The target is paired amphipathic helix protein Sin3-like 1 from Vicia villosa, possibly a single domain of it.

Target sequence: MTKKLCATCAKKRPVVNFEHASKFISKVNVRFRRARHRHIYTKFLETLIMYLDGENTVDGVCKEVYSLFEGHDDLIDGFNDFLP

Starting minibinder, 94 residues: QEKIIYIKIFILIKKLKIFLKKKGMKKKRKYRKVLAILVLIYFASMRQKMTLSEIIQQIQKVVKSFFEEEDDDDDDDDDDDEIAEIIIILLAAV

Modelled complex:
Amino acid sequence: MTKKLCATCAKKRPVVNFEHASKFISKVNVRFRRARHRHIYTKFLETLIMYLDGENTVDGVCKEVYSLFEGHDDLIDGFNDFLP
Amino acid sequence: QEKIIYIKIFILIKKLKIFLKKKGMKKKRKYRKVLAILVLIYFASMRQKMTLSEIIQQIQKVVKSFFEEEDDDDDDDDDDDEIAEIIIILLAAV
């Protein structure tokens, strides 16, 4: 058994911090490392930065990220851990 | 009430964006990664109702990583001092 308790893991939104965010970004980076898919990683980063620039809302970021990660349910779940 | 803290943090992150853009002209990929991490931390801070001190600690780690990862195992002392000073000054000004 991993150190992760199963059902409590579903409620386990650990205290999200720098290490969690950094690892998640790296996971997205690796997932879309190939050149034909690389635009997905780049667009994901751009989408977050547009929020910072006031060019997007949280809802808009979510819709775009969910579209970018279509078919990658683990990435969608991971991104949801950060949402306010 | 507590939303004032998050407004100040958002302003700090926007000021950090300008600072890092200037410092990161040769590190464009790292610059964008760091900004994305900052946004994720900002989102999570609101969800987790983090205190100002806790949020600043996370932001410091992000900014430190911008200067650390490539060749600074040997000498990142100056960067750490500069980063911490800048964050403190910007936050105090808000």

The site is a largely hydrophobic, helical surface that includes target F18, A21, I25, L48, I49, Y51, L52, F79 and F82, bordered by loop residues R13 to N17, L83 and P84. Binder helix 2 lies along it, with helix 1 beside target L52 and helix 3 beside target F18. All structures and binding outcomes here are computed predictions, unsupported by affinity measurements. Each trial modifies the parent, meaning the best design so far.

## Trial 1

I37H + K61L alters binder I37, which contacts target F18, A21 and S22, and binder K61, which rests against target F18. Predicted binding is unchanged, so the starting design remains the parent. Both new residues keep these partners, and binder H37 also reaches target I25, while binder K33 and A36 lose their contacts. The gains and losses may roughly cancel.

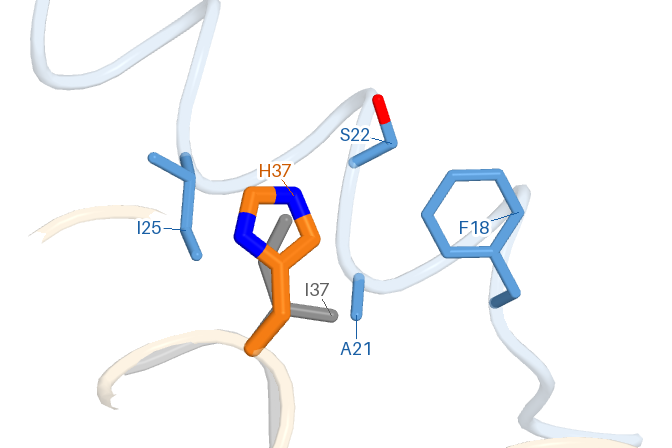
Binder I37H with target F18, A21, S22 and I25; close-ups show the old side chain in gray, the new in orange and target residues in blue. Here and below, any dashes link polar atoms that lie close in one sampled model; only those that persist from model to model count as bonds in the text.

## Trial 2

In I13L + F43L + A93S, binder I13 originally touches target L52, binder F43 meets target Y51, V58 and P84, and binder A93 has no persistent partner. The replacements leave predicted binding unchanged and are not kept. Both leucines preserve the old contacts except target V58, and binder S93 stays off the interface. An aromatic ring therefore seems dispensable at position 43.

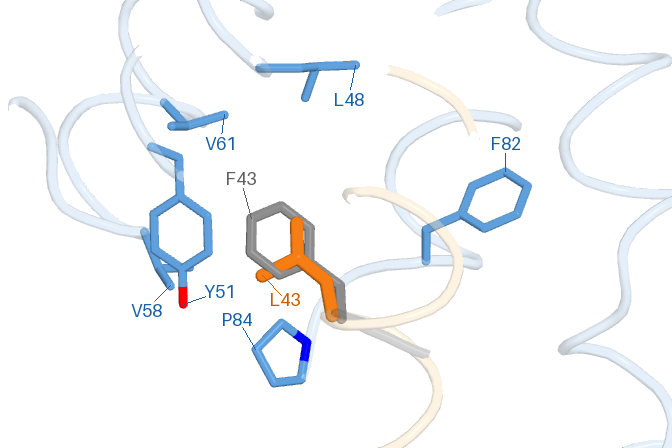
Binder F43L with target L48, Y51, V58, V61, F82 and P84.

## Trial 3

R32Y + F43T + R47P changes helix 2. Binder R32 touches target I49, forms a salt bridge with E46 and hydrogen-bonds to the T42 backbone. Binder F43 meets target Y51, V58 and P84, and binder R47 lies against target R13, L83 and P84.

Predicted binding is unchanged, and the parent stays. Binder Y32 retains target I49, binder P47 retains target P84, and binder T43 touches target Y51 while hydrogen-bonding to the F82 backbone. The arginines' polar contacts appear nonessential, although the new bond may compensate.

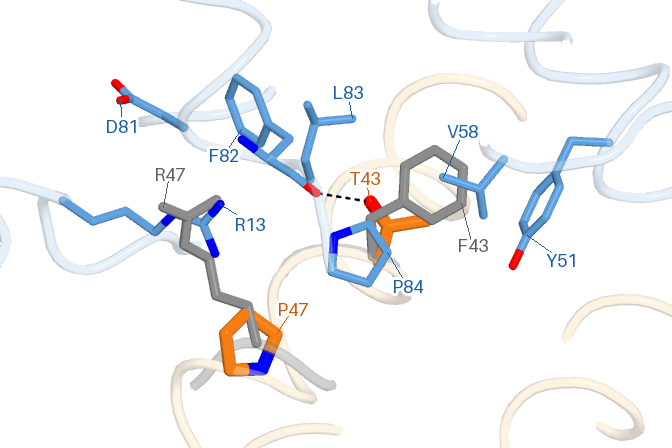
Binder F43T + R47P with target R13, Y51, V58 and D81 to P84.

## Trial 4

K14R + L40K + F43R replaces binder K14, next to target L52; binder L40, enclosed by target A21, I25, L48, F79 and F82; and binder F43, against target Y51, V58 and P84. Predicted binding is greatly reduced, and no reliable bound arrangement emerges. The cost of burying charge at position 40, and perhaps 43, is a likely cause.

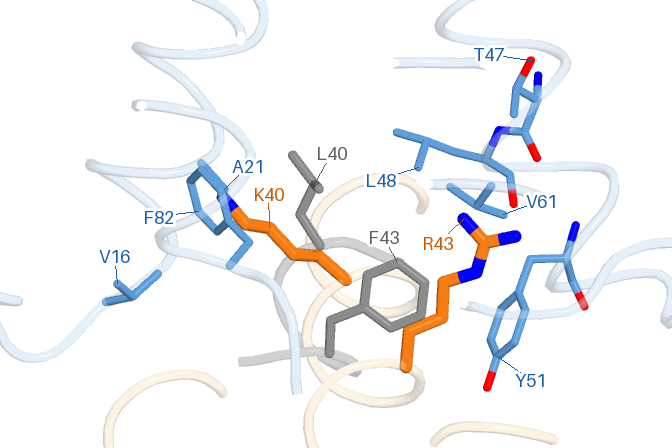
Binder L40K + F43R, superimposed on the parent's pose, with target A21, L48, Y51 and F82.

## Trial 5

A36L + L40F enlarges binder A36, which touches target L48, and binder L40, in the hydrophobic pocket around target I25 and F82. The pair reduces predicted binding. Binder L36 now reaches target I25, F44 and L45 as well, and binder F40 adds target F24 and F44. However, binder R32 loses its salt bridge and binder V39 leaves target L48. The extra bulk may disturb how helix 2 sits, so added contacts need not mean a better fit.

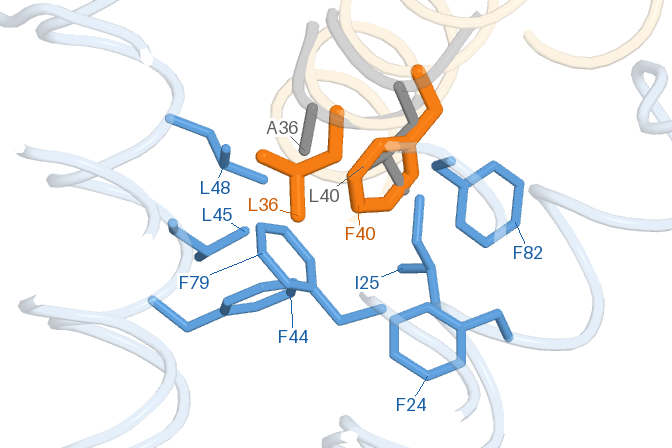
Binder A36L + L40F with target F24, I25, F44, L45, L48, F79 and F82.

## Trial 6

F10E + K17R acts on helix 1, where binder F10 covers target Y51 and L52, and binder K17 touches target L52 and pairs with D53. Predicted binding is reduced. Binder R17 keeps only the salt bridge, E10 makes no lasting contact, and K14 also parts from target L52. Loss of nonpolar cover over this patch plausibly explains the decline.

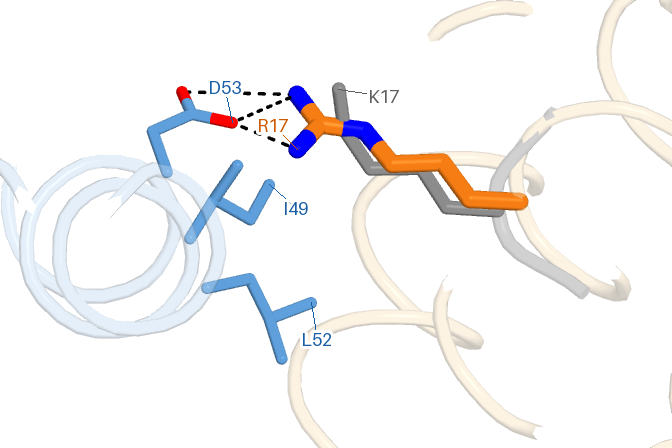
Binder K17R with target I49, L52 and D53.

## Trial 7

L40F + I41E + F43Y changes the binder's pocket residue L40, its neighbor I41, which contacts target F18, and binder F43, beside target Y51, V58 and P84. The result is greatly reduced predicted binding, without a dependable model of the complex. Crowding at position 40 and a carboxylate against target F18 could both contribute, but their effects cannot be separated.

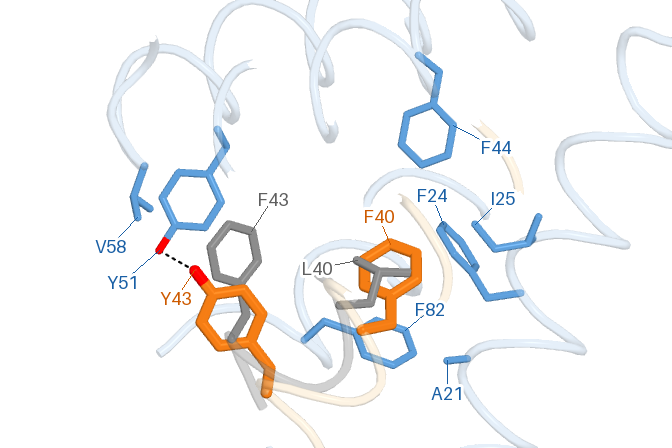
Binder L40F + F43Y with target A21, F24, I25, F44, Y51, V58 and F82.

## Trial 8

In A44R + K61R, binder A44 initially touches target V16 and shares a backbone hydrogen bond with F82, while binder K61 contacts target F18. Predicted binding is unchanged, and neither replacement is retained. Binder R44 keeps that bond, contacts target N17 and F82, and bonds to the D81 backbone. Binder R61 adds a salt bridge to target E19. These gains may be offset as binder Q48 releases target V15 and V16.

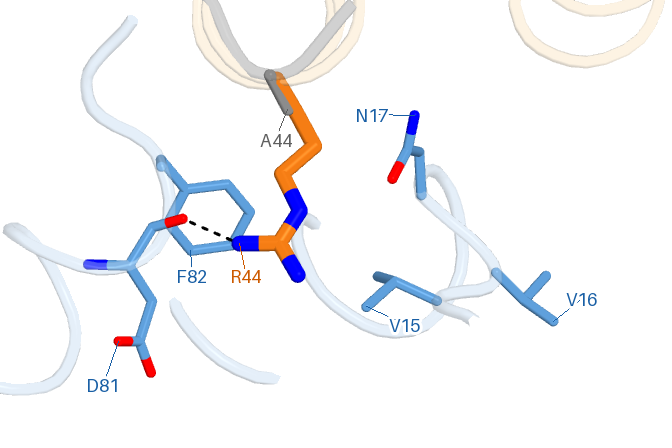
Binder A44R with target V15, V16, N17, D81 and F82.

## Trial 9

A36I + R47E + K61L replaces binder A36, against target L48; binder R47, against target R13, L83 and P84; and binder K61, against target F18. Predicted binding is sharply reduced, and the binder cannot be placed with confidence. K61L and the loss of R47 are each tolerated in earlier combinations, so suspicion falls on branched bulk at position 36 or the acid at 47. Removing the like-charge pairing with target R13 does not rescue this variant.

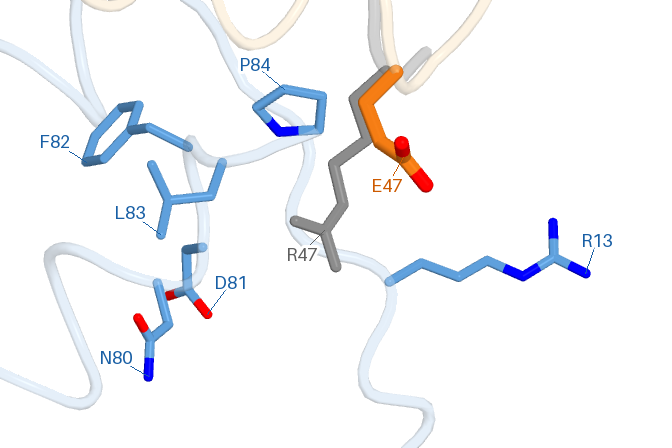
Binder R47E with target R13 and N80 to P84.

## Trial 10

L40E + S65M alters binder L40, among target A21, I25, L48, F79 and F82, and binder S65, which touches target F18. This greatly reduces predicted binding and leaves the bound geometry uncertain. A carboxylate stripped of water in a nonpolar pocket is the probable liability, though S65M is not tested alone.

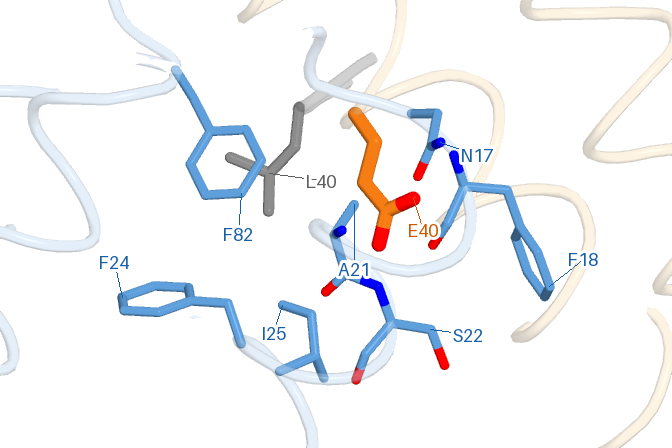
Binder L40E, overlaid on the parent's pose, with target F18, A21, F24, I25 and F82.

## Trial 11

K17E + K33Y + I37V changes binder K17, which contacts target L52 and D53; binder K33, on target I25; and binder I37, on target F18, A21 and S22. With predicted binding unchanged, the parent stands. Binder Y33 adds a hydrogen bond to target S22, while binder V37 touches only target I25. Binder E17 faces the like-charged target D53, but binder K14 takes over the salt bridge, which may cushion the charge reversal.

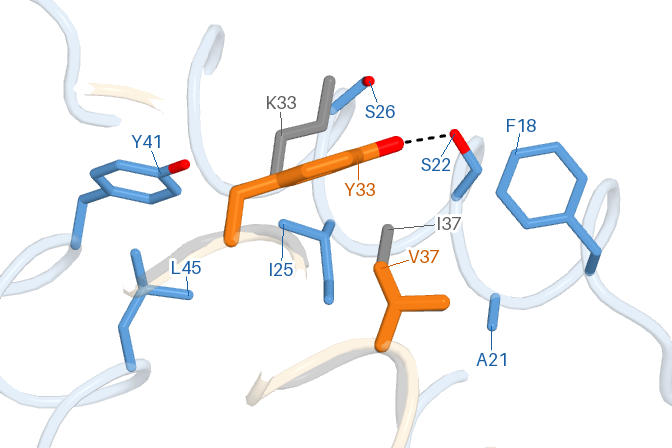
Binder K33Y + I37V with target F18, A21, S22, I25, S26, Y41 and L45.

## Trial 12

Q58R + V62K modifies helix 3. Binder Q58 contacts target N17 and hydrogen-bonds to the F18 backbone, and binder V62 leans on target F18. Predicted binding is greatly reduced. Binder R58 has no stable partner, and although K62 still touches target F18, binder K61 and S65 no longer do. The lost hydrogen bond and added charge probably loosen helix 3 from this aromatic residue.

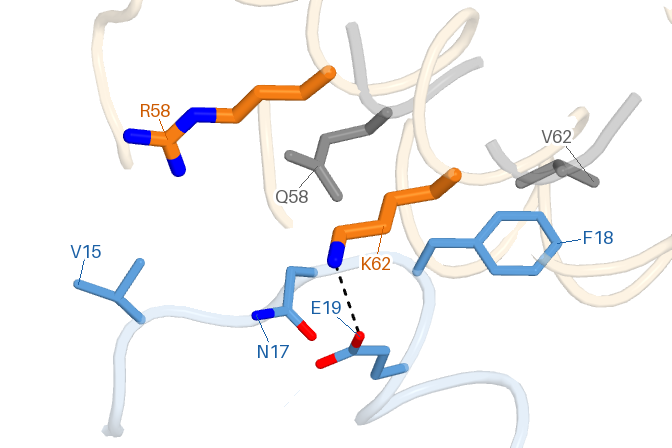
Binder Q58R + V62K with target V15, N17, F18 and E19.

## Trial 13

K14V + L35T replaces binder residues that touch target L52 and I49, respectively. Predicted binding comes out unchanged, and the pair is set aside. Each new side chain keeps its predecessor's partner, although binder A44 loses target V16. Smaller residues seem sufficient for these contacts.

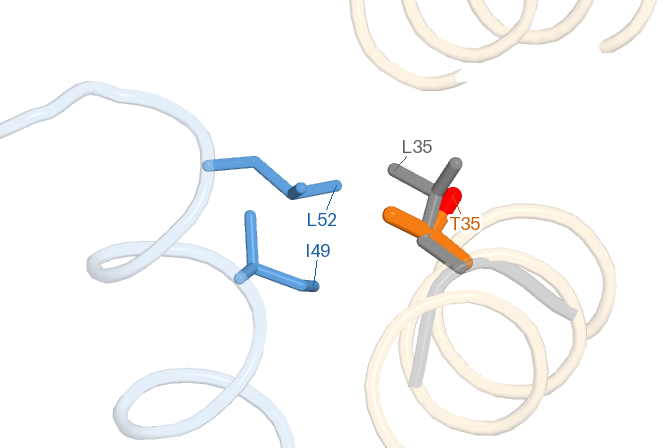
Binder L35T with target I49 and L52.

## Trial 14

M46V + V62A shortens binder M46, against target P84, and binder V62, against target F18. Predicted binding is improved, and this variant becomes the parent. Both positions keep their partners, and binder F43 gains contact with target F82. Smaller nonpolar side chains may let the helices settle more closely, but neither replacement can be credited alone.

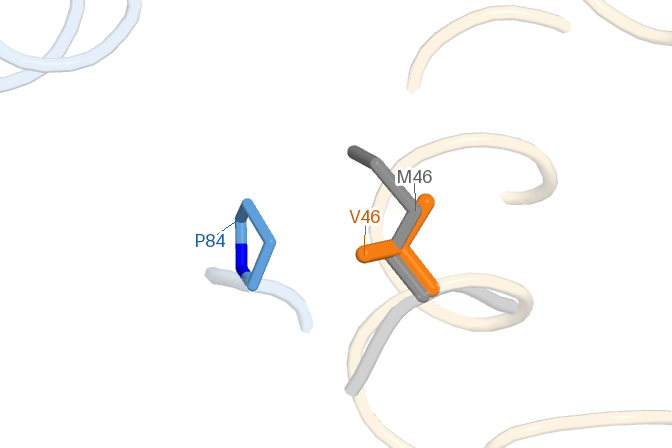
Binder M46V with target P84.

## Trial 15

R32N + L40R is made in the new parent, where binder R32 engages target T42, E46 and I49, and binder L40 fills the hydrophobic pocket. Predicted binding is severely reduced, with no trustworthy placement of the binder. Because loss of R32 is tolerated in trial 3, charge at position 40 is again the likelier cause.

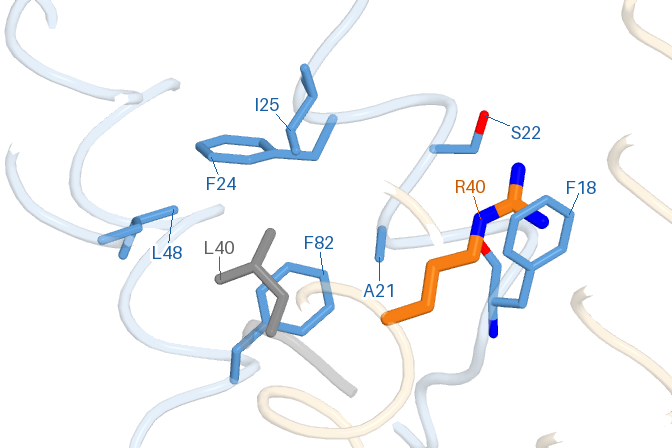
Binder L40R, superimposed on the parent's pose, with target A21, F24, I25, L48 and F82.

## Trial 16

K14Q + R29A + I55T changes binder K14, which touches target L52, and binder R29 and I55, neither in sustained contact with the target. The combination improves predicted binding and is carried forward. Binder Q14 stays against target L52 and adds a hydrogen bond to its backbone, while binder A29 and T55 remain off the interface. Elsewhere, binder Q58 gains packing against target F18, and binder A44 loses its backbone bond to target F82. The new hydrogen bond may help, but the contacts cannot reveal what the other replacements contribute.

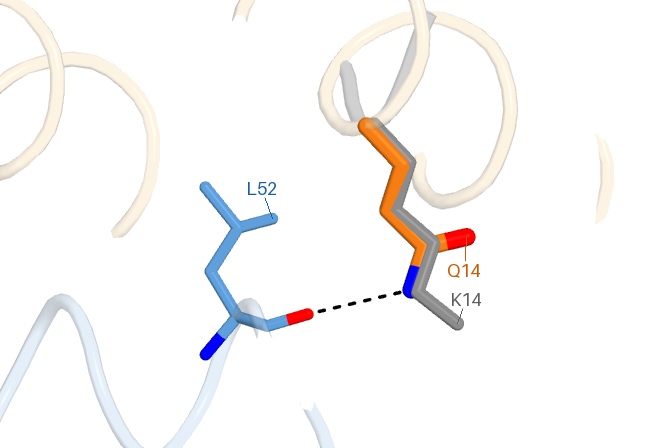
Binder K14Q with target L52.

## Final design and target preferences

The best design is that of trial 16, carrying K14Q + R29A + M46V + I55T + V62A. Its predicted binding is improved over the start, and its interface is modelled with confidence.

Final sequence: QEKIIYIKIFILIQKLKIFLKKKGMKKKAKYRKVLAILVLIYFASVRQKMTLSETIQQIQKAVKSFFEEEDDDDDDDDDDDEIAEIIIILLAAV

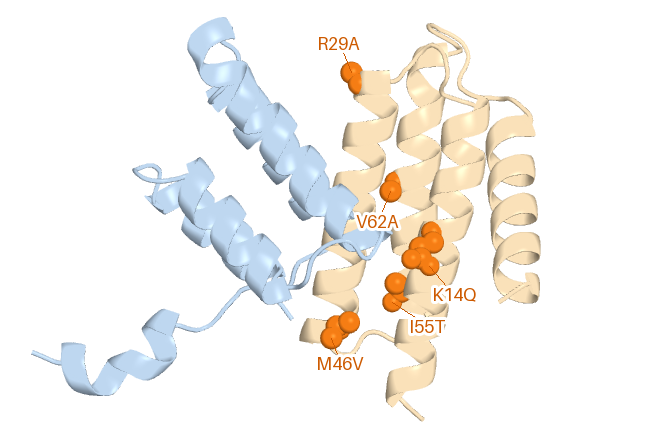
The final complex, with the target in pale blue, the binder in pale orange and side chains that differ from the start as orange spheres.

The predictions favor a hydrophobic face on binder helix 2, with leucine at position 40 filling the pocket of target A21, I25, L48, F79 and F82, and a small alanine at binder position 36. On one flank, they favor binder F10 covering target Y51 and L52, with binder Q14 bonding to the target backbone. On the other, they favor binder I41, Q58 and a small nonpolar residue at 62 around target F18. A compact valine at binder position 46 suits target P84.

Binder positions 17, 32, 33, 35, 37, 43, 44, 47 and 61 accept some variation, and individual salt bridges appear less important than nonpolar fit. Because every trial combines replacements, these assignments remain inferences. The predictions argue most consistently against charge at binder position 40, and also against extra bulk at 36 and 40 or new charges at 10, 41, 58 and 62.